# Shaping an antibody interface with an SMP-30/Gluconolactonase/LRE-like protein

The target is the SMP-30/Gluconolactonase/LRE-like region domain-containing protein of a Phycisphaerales bacterium.

Target sequence: MHDLDFARADPDGTLWLTAWNGLVALREGAQGAWKIDRTIEVDTPARVTRLLGETASAWYLACDPSVVVRAEKR

Starting antibody Fv, numbered sequentially along each chain: VH: EVQLVQSGAEVKKPGESLKISCQAFGYPYNDNFIEWIRQMPGQGLEWIGLILLGKSLINYNENFKGQATLSADKSSSTAYLQWSSLKASDTAMYFCARYSFLPSSFLTRRYWGQGTMVTVSS VL: DVVMTQTPLSLPVTPGEPASISCTSGQSVVDSQGDIWLHWYLQKPGQSPKLLIYKASNRASGVPDRFSGSGSGTDFTLKISRVEAEDVGVYFCSQGLFLQRTFGQGTKLEIK

This is the structural model for those sequences.
Amino acid sequence: MHDLDFARADPDGTLWLTAWNGLVALREGAQGAWKIDRTIEVDTPARVTRLLGETASAWYLACDPSVVVRAEKR
Amino acid sequence: EVQLVQSGAEVKKPGESLKISCQAFGYPYNDNFIEWIRQMPGQGLEWIGLILLGKSLINYNENFKGQATLSADKSSSTAYLQWSSLKASDTAMYFCARYSFLPSSFLTRRYWGQGTMVTVSS
Amino acid sequence: DVVMTQTPLSLPVTPGEPASISCTSGQSVVDSQGDIWLHWYLQKPGQSPKLLIYKASNRASGVPDRFSGSGSGTDFTLKISRVEAEDVGVYFCSQGLFLQRTFGQGTKLEIK
């Protein structure tokens, strides 16, 4: 994957991609097959542009044009 | 509503190349991925690959690497499928569809283009 | 590739009777949060496939409630409580957990 669009790469090998209304976590499974590990979805019309950070209970996402959205962890 | 409009049918000879288009209208703000799927006459669906519109993230079905090439023009919201060195066995209906990682209240609908029939014959 | 196996491949049905289609995946299609990435599509004659059921059991917008989906892990079922003439077409299951999406072979539903 030469041209990845991702928000963050974690040390455990998880790749986080921005999607319009959230984030998608991808992990490499058996035989190099990439799969969805989990998704973070926010109820917002604004486009998610960055993962700003996280706490034990929530994700914080930057959204266009200049909105921060809190997404509660499951 | 989101629409995916594909270029018109093509008749090709073996060895020729193909370039077909898929233009998105009414694009939902939640998802930019386009995938390509083909269906040979009277048969099931084969996934070709996906591309993020306006980005360079591309993932191919291993069976079609070296034959299929995906590209996109984000300014016109158009995805392209190119296929090199066509064979008669590549005769199929080629569909584009919106690929979504987030099938939520915003993305509960999936949209397919109308299909582009490609006939490869001598 | 995750192999998706549908049964039956051909399904003639008398109008008003129920119909049932099975889909088995070669691997679990459930993510780490328990979300199920199994979807059903209907391709009516001469049309593109359209989403019918997503995440195993959720009807897409505009889909009549005579359609229902169930299952978990690797075994899934689509049911039509009373088949109508407009239900004719080919039904496909599909997994979206892996980036390489795969489809079942299709089940052709016909009115007999």

All structures and effects on binding described here are computed, and none is measured.

## The CDR3 loops

The first trial mutates heavy Ser105 to Arg and light Phe98 to Tyr. The serine grazes target Glu41, while the phenylalanine rests against target Ala33 and Lys35. The pair would seem to leave predicted affinity higher, and it becomes the running best. The tyrosine keeps the same partners, but the pose shifts: the arginine forms a salt bridge with target Asp43, heavy Tyr27 reaches target Trp20, and the heavy Leu102 backbone hydrogen-bonds to target Asn21. The new charge pair plausibly helps, although neither mutation is tested alone.

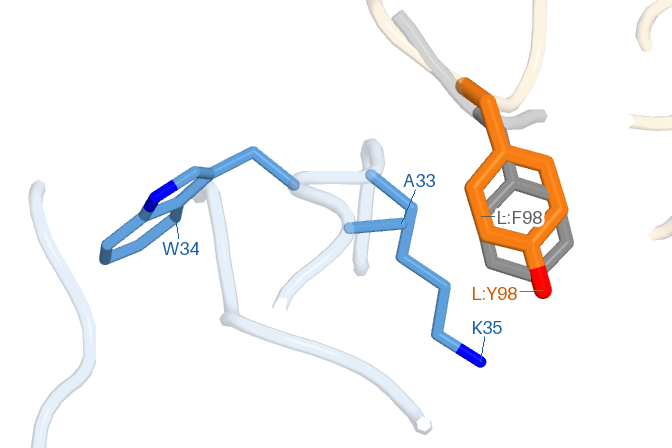
Light Phe98 (gray) to Tyr (orange), beside target Ala33, Trp34 and Lys35 (blue). Each close-up shows one of several predicted models, with close polar atoms joined by dashes; some don't hold up in repeat predictions, and the text doesn't count them.

## The target's amino terminus and Trp34 strand

The next trial changes heavy Tyr27 to Asn, Leu52 to Tyr and Ser56 to Asn. Tyr27 lies against target Trp20, and the other two skim target residues His2 to Asp5. In the model, the combination appears to compromise binding. The new tyrosine meets target Asp5, but neither asparagine holds a contact, and light Lys55 loses its salt bridge to target Glu41. Removing the aromatic ring from target Trp20 may contribute.

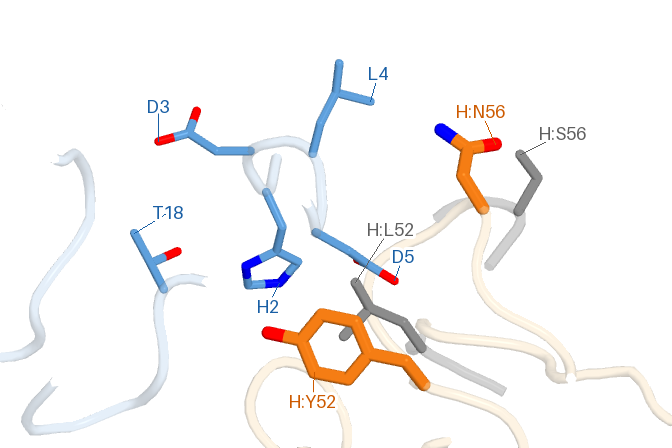
Heavy Leu52 to Tyr and Ser56 to Asn, near target His2 to Asp5.

Heavy Ser56 to Gly is then paired with light Leu99 to Pro. The serine is peripheral, whereas the leucine touches target Leu26 and Trp34 and shares a backbone hydrogen bond with the latter. Against the running best, the pair sharply lowers predicted affinity, and no reliable pose emerges. Proline lacks an amide hydrogen, so it could break this pairing with the target strand.

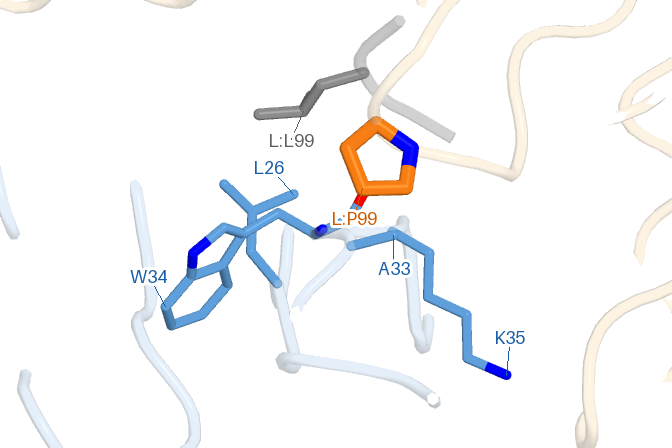
Light Leu99 to Pro, overlaid on the earlier pose near target Leu26 and Trp34.

## Around target Arg47 and Asp37

Heavy Asp31 to Arg replaces a residue that touches target Trp20 and forms a salt bridge with Arg47, while light Leu97 to Thr alters a neighbor of target Ile36. With both engineered in, the target is expected to find the antibody a looser partner. The threonine retains the backbone bond to target Ile36. The arginine bonds to the backbone of target Val48 but sits close to Arg47, suggesting that repulsion has replaced attraction.

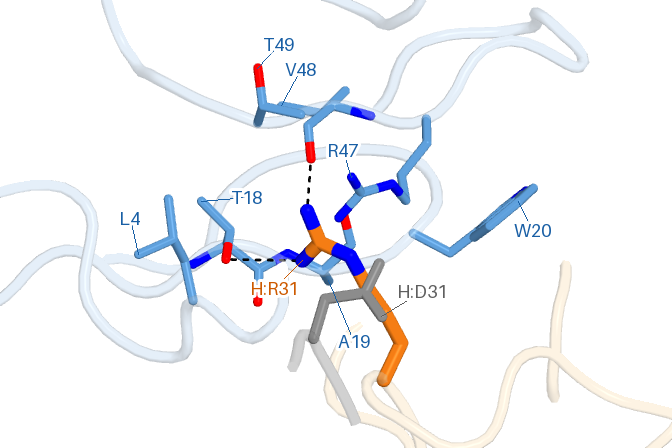
Heavy Asp31 to Arg, with target Trp20, Arg47 and Val48.

Heavy Leu107 to Phe and light Ser32 to Trp follow. The leucine contacts target Trp20, and the serine makes several hydrogen bonds with target Asp37. Once both mutations are made, the modelled interaction is undermined. In a shifted pose, the phenylalanine has no stable partner, and the tryptophan reaches target Arg38 but loses the backbone-to-backbone bond with Asp37. The rings may be too bulky for these sites.

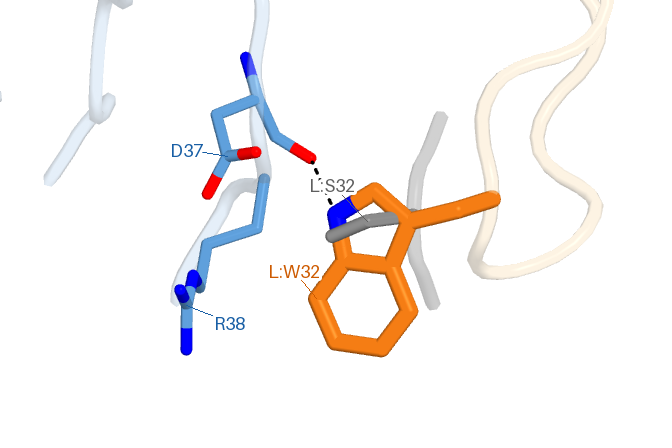
Light Ser32 to Trp, with target Asp37 and Arg38.

## The heavy-chain rim

Heavy Leu52 to Ile and Ser56 to Gln change two residues that only brush the target's amino terminus. The resulting binder is predicted to be comparable to the running best, which is retained. The isoleucine grazes target Leu17, and the glutamine finds no lasting contact. As the pose shifts, heavy Tyr29 replaces Tyr27 on target Trp20, perhaps offsetting the loss of the salt bridge to target Asp43.

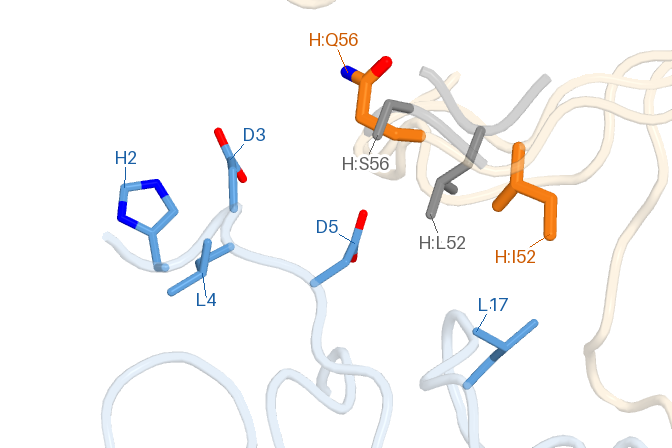
Heavy Leu52 to Ile and Ser56 to Gln, near target His2 to Asp5 and Leu17.

Heavy Phe33 to Tyr and Leu107 to Pro alter a marginal contact with target Leu17 and a firmer one with Trp20. It would seem that they leave predicted affinity about where it was, and neither is kept. The tyrosine skims target Leu17 to Ala19, the proline disengages, and a shifted pose lets heavy Ser104 hydrogen-bond to target Glu41. The leucine's contact therefore seems replaceable.

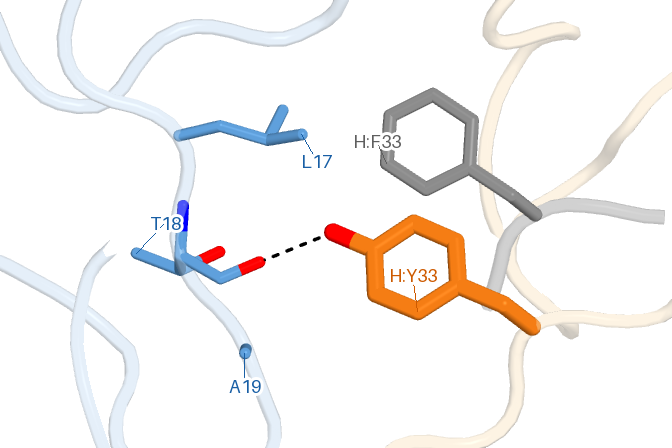
Heavy Phe33 to Tyr, with target Leu17, Thr18 and Ala19.

## The nonpolar center

The next trial combines heavy Ser56 to Pro, heavy Phe101 to Leu and light Tyr98 to Gly. The serine is marginal, but the phenylalanine covers target Val24 and Ile36, and the tyrosine covers Ala33 and Lys35. By computation, the set appears to compromise binding severely. No dependable pose shows why, though losing two aromatic surfaces while altering loop flexibility is a plausible cause.

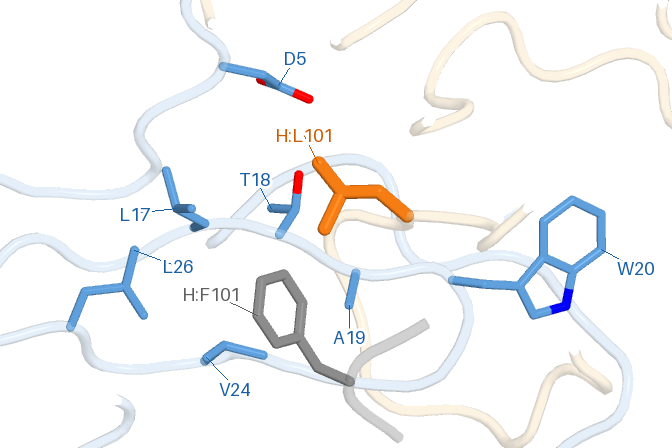
Heavy Phe101 to Leu, overlaid on the earlier pose near target Ala19, Trp20 and Val24.

Heavy Pro103 to Asn comes with light Lys55 to Tyr and Leu99 to Tyr. The proline has no regular partner, the lysine pairs with target Glu41, and the leucine lies against target Leu26 and Trp34. With the running best as the baseline, these mutations greatly lower predicted affinity. The new contacts are uncertain, but the salt bridge cannot survive, and a ring at light position 99 may fit poorly.

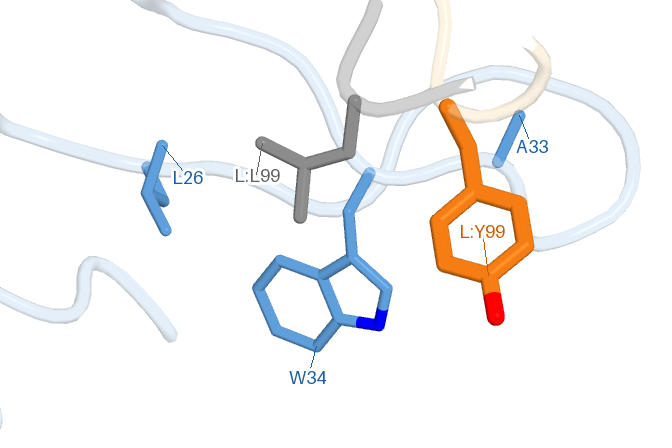
Light Leu99 to Tyr, overlaid on the earlier pose near target Leu26 and Trp34.

Heavy Leu102 to Val is tried with light Asp31 to His and Tyr98 to Ile. The leucine spans target Ala19, Asn21, Gly22, Val24, Thr39 and Glu41, while the light residues touch target Asp37, Ala33 and Lys35. The target is predicted to find this variant a far looser partner. The model cannot place it reliably; valine may be too short for that broad patch, but either light mutation could also be responsible.

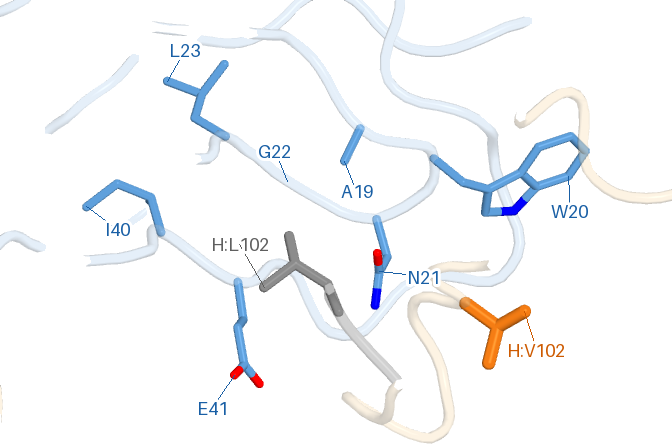
Heavy Leu102 to Val, overlaid on the earlier pose near target Ala19, Asn21 and Gly22.

Heavy Ser56 to Asp and light Leu99 to Phe revisit the serine near target Asp3 and the leucine on target Trp34. Once they are made, the computed interaction is severely undermined, leaving no credible pose. Proline, tyrosine and phenylalanine at light position 99 all accompany large losses, suggesting a need for leucine's shape, although the added aspartate could also repel the target's acidic amino terminus.

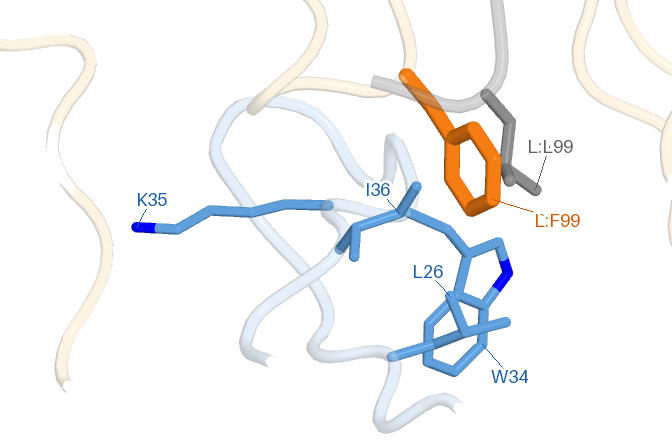
Light Leu99 to Phe, with target Leu26, Trp34 and Ile36.

## Heavy loops near target Leu4 and Asn21

Heavy Pro28 to Thr and Lys55 to Arg change residues touching target Arg47 and Leu4, respectively. This binder is a comparable predicted hit to the running best and is not carried forward. The threonine loses contact while the arginine settles against target Asp5, so small gains and losses may cancel.

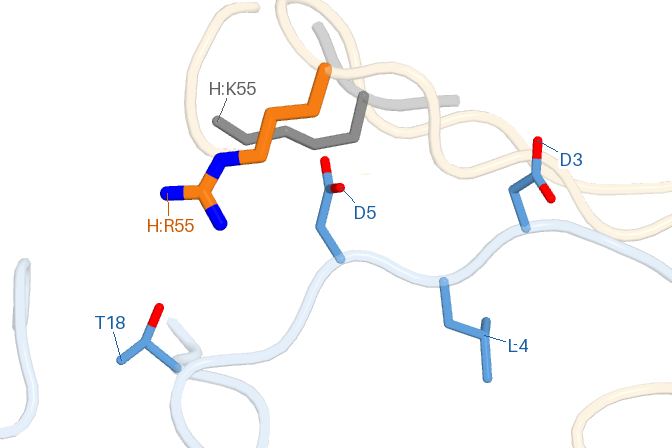
Heavy Lys55 to Arg, with target Asp3, Leu4 and Asp5.

Heavy Gly54 to Tyr, Leu102 to Arg and Pro103 to Val come next. Of the old residues, only the leucine engages the target, across the patch around Asn21. The trio would seem to leave predicted affinity higher, and it becomes the running best.

The tyrosine makes no stable contact, but CDR-H3 is repositioned. Heavy Arg102 lies on target Trp20, while heavy Val103 takes over the backbone hydrogen bond to target Asn21 and the contacts with Gly22, Thr39 and Glu41. CDR-H1 gains contacts with target Met1 and Asp3, although heavy Arg105 loses its salt bridge. Replacing proline frees a backbone amide and may permit this arrangement, but no mutation can be credited individually.

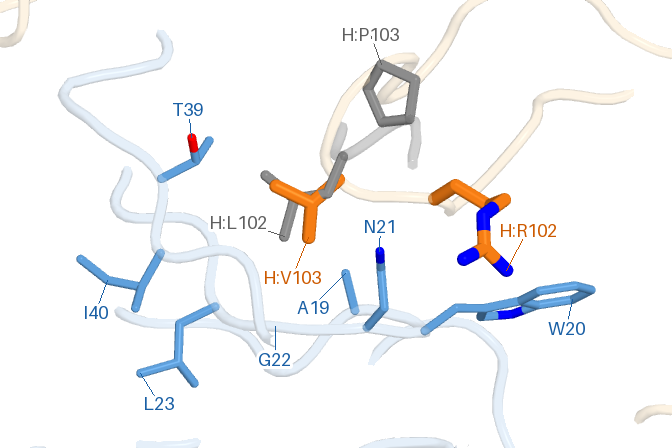
Heavy Leu102 to Arg and Pro103 to Val, with target Trp20, Asn21, Gly22 and Thr39.

On this background, heavy Asp31 to Glu and Val103 to Leu lengthen two side chains. The aspartate now touches target His2 and Asp3, and the valine occupies the patch at target Asn21. In the model, the pair appears to compromise binding. The leucine keeps the valine's contacts and adds target Ala19, but the glutamate moves to target Trp20, and heavy Tyr27 and Tyr29 lose their respective interactions with target Asp3 and Met1. The cost probably lies at the amino terminus.

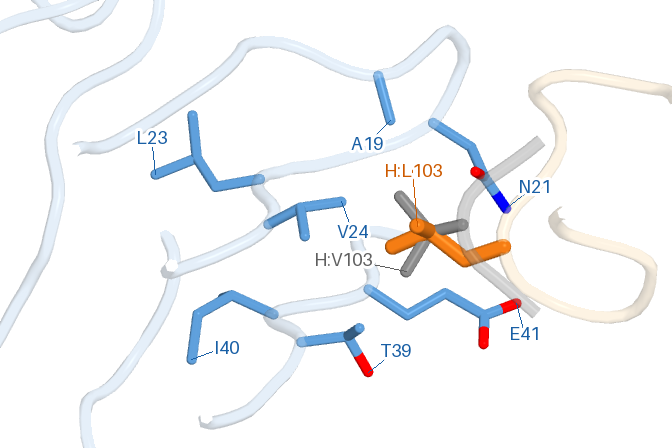
Heavy Val103 to Leu, with target Ala19, Asn21, Thr39 and Glu41.

## CDR-L3 along the target strand

Heavy Asn30 to Gly is combined with light Leu97 to Ile and Tyr98 to Met. The asparagine pairs its backbone with target Met1, while the light residues cover target Ala33, Lys35 and Ile36. Relative to the running best, the set lowers predicted affinity. Methionine keeps the tyrosine's partners, but glycine loses the bond to target Met1, isoleucine leaves target Lys35, and light Ser32 gives up a hydrogen bond to target Asp37. These losses may add up.

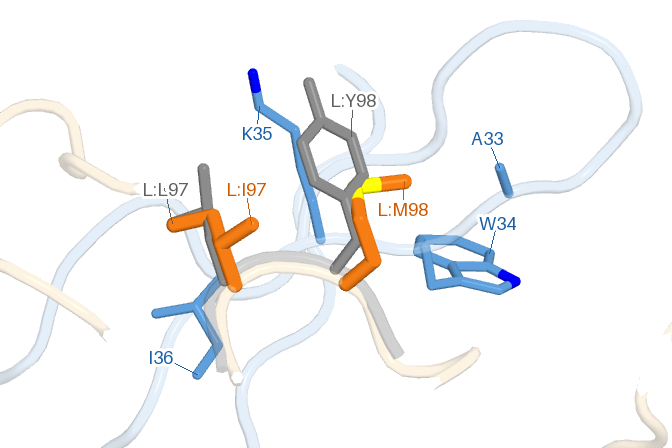
Light Leu97 to Ile and Tyr98 to Met, along target Ala33 to Ile36.

## The interface as a whole

The best design carries heavy Gly54 to Tyr, Leu102 to Arg, Pro103 to Val and Ser105 to Arg, with light Phe98 to Tyr. It is predicted to bind better than the starting antibody, and its interface is modelled with moderate confidence.

Final sequence: VH: EVQLVQSGAEVKKPGESLKISCQAFGYPYNDNFIEWIRQMPGQGLEWIGLILLYKSLINYNENFKGQATLSADKSSSTAYLQWSSLKASDTAMYFCARYSFRVSRFLTRRYWGQGTMVTVSS VL: DVVMTQTPLSLPVTPGEPASISCTSGQSVVDSQGDIWLHWYLQKPGQSPKLLIYKASNRASGVPDRFSGSGSGTDFTLKISRVEAEDVGVYFCSQGLYLQRTFGQGTKLEIK

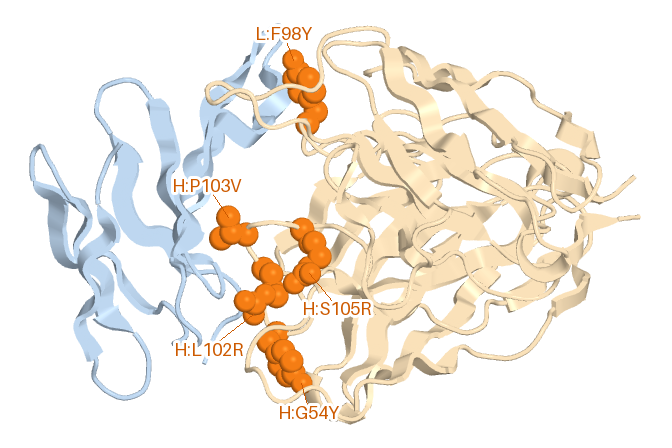
The final complex, with the target pale blue, the binder pale orange and mutated side chains as orange spheres.

The predictions favor a light chain that pairs with the target backbone at Trp34, Ile36 and Asp37, using leucines at light positions 99 and 97 and a small serine at 32, with an aromatic residue at 98. In the heavy chain, they favor Phe101 and Arg102 against target Trp20, a compact Val103 beside target Asn21, and Phe106 over nonpolar target Val24 and Ile36. Heavy Tyr27, Tyr29, Asn30 and Asp31 hold the target's amino terminus through packing and hydrogen bonds.

Because the mutations come in groups, the cautions remain inferences. The predictions argue most consistently against proline or aromatic rings at light position 99. They also disfavor bulk at light position 32, a positive charge facing target Arg47, and the removal of aromatic side chains from the center of the interface.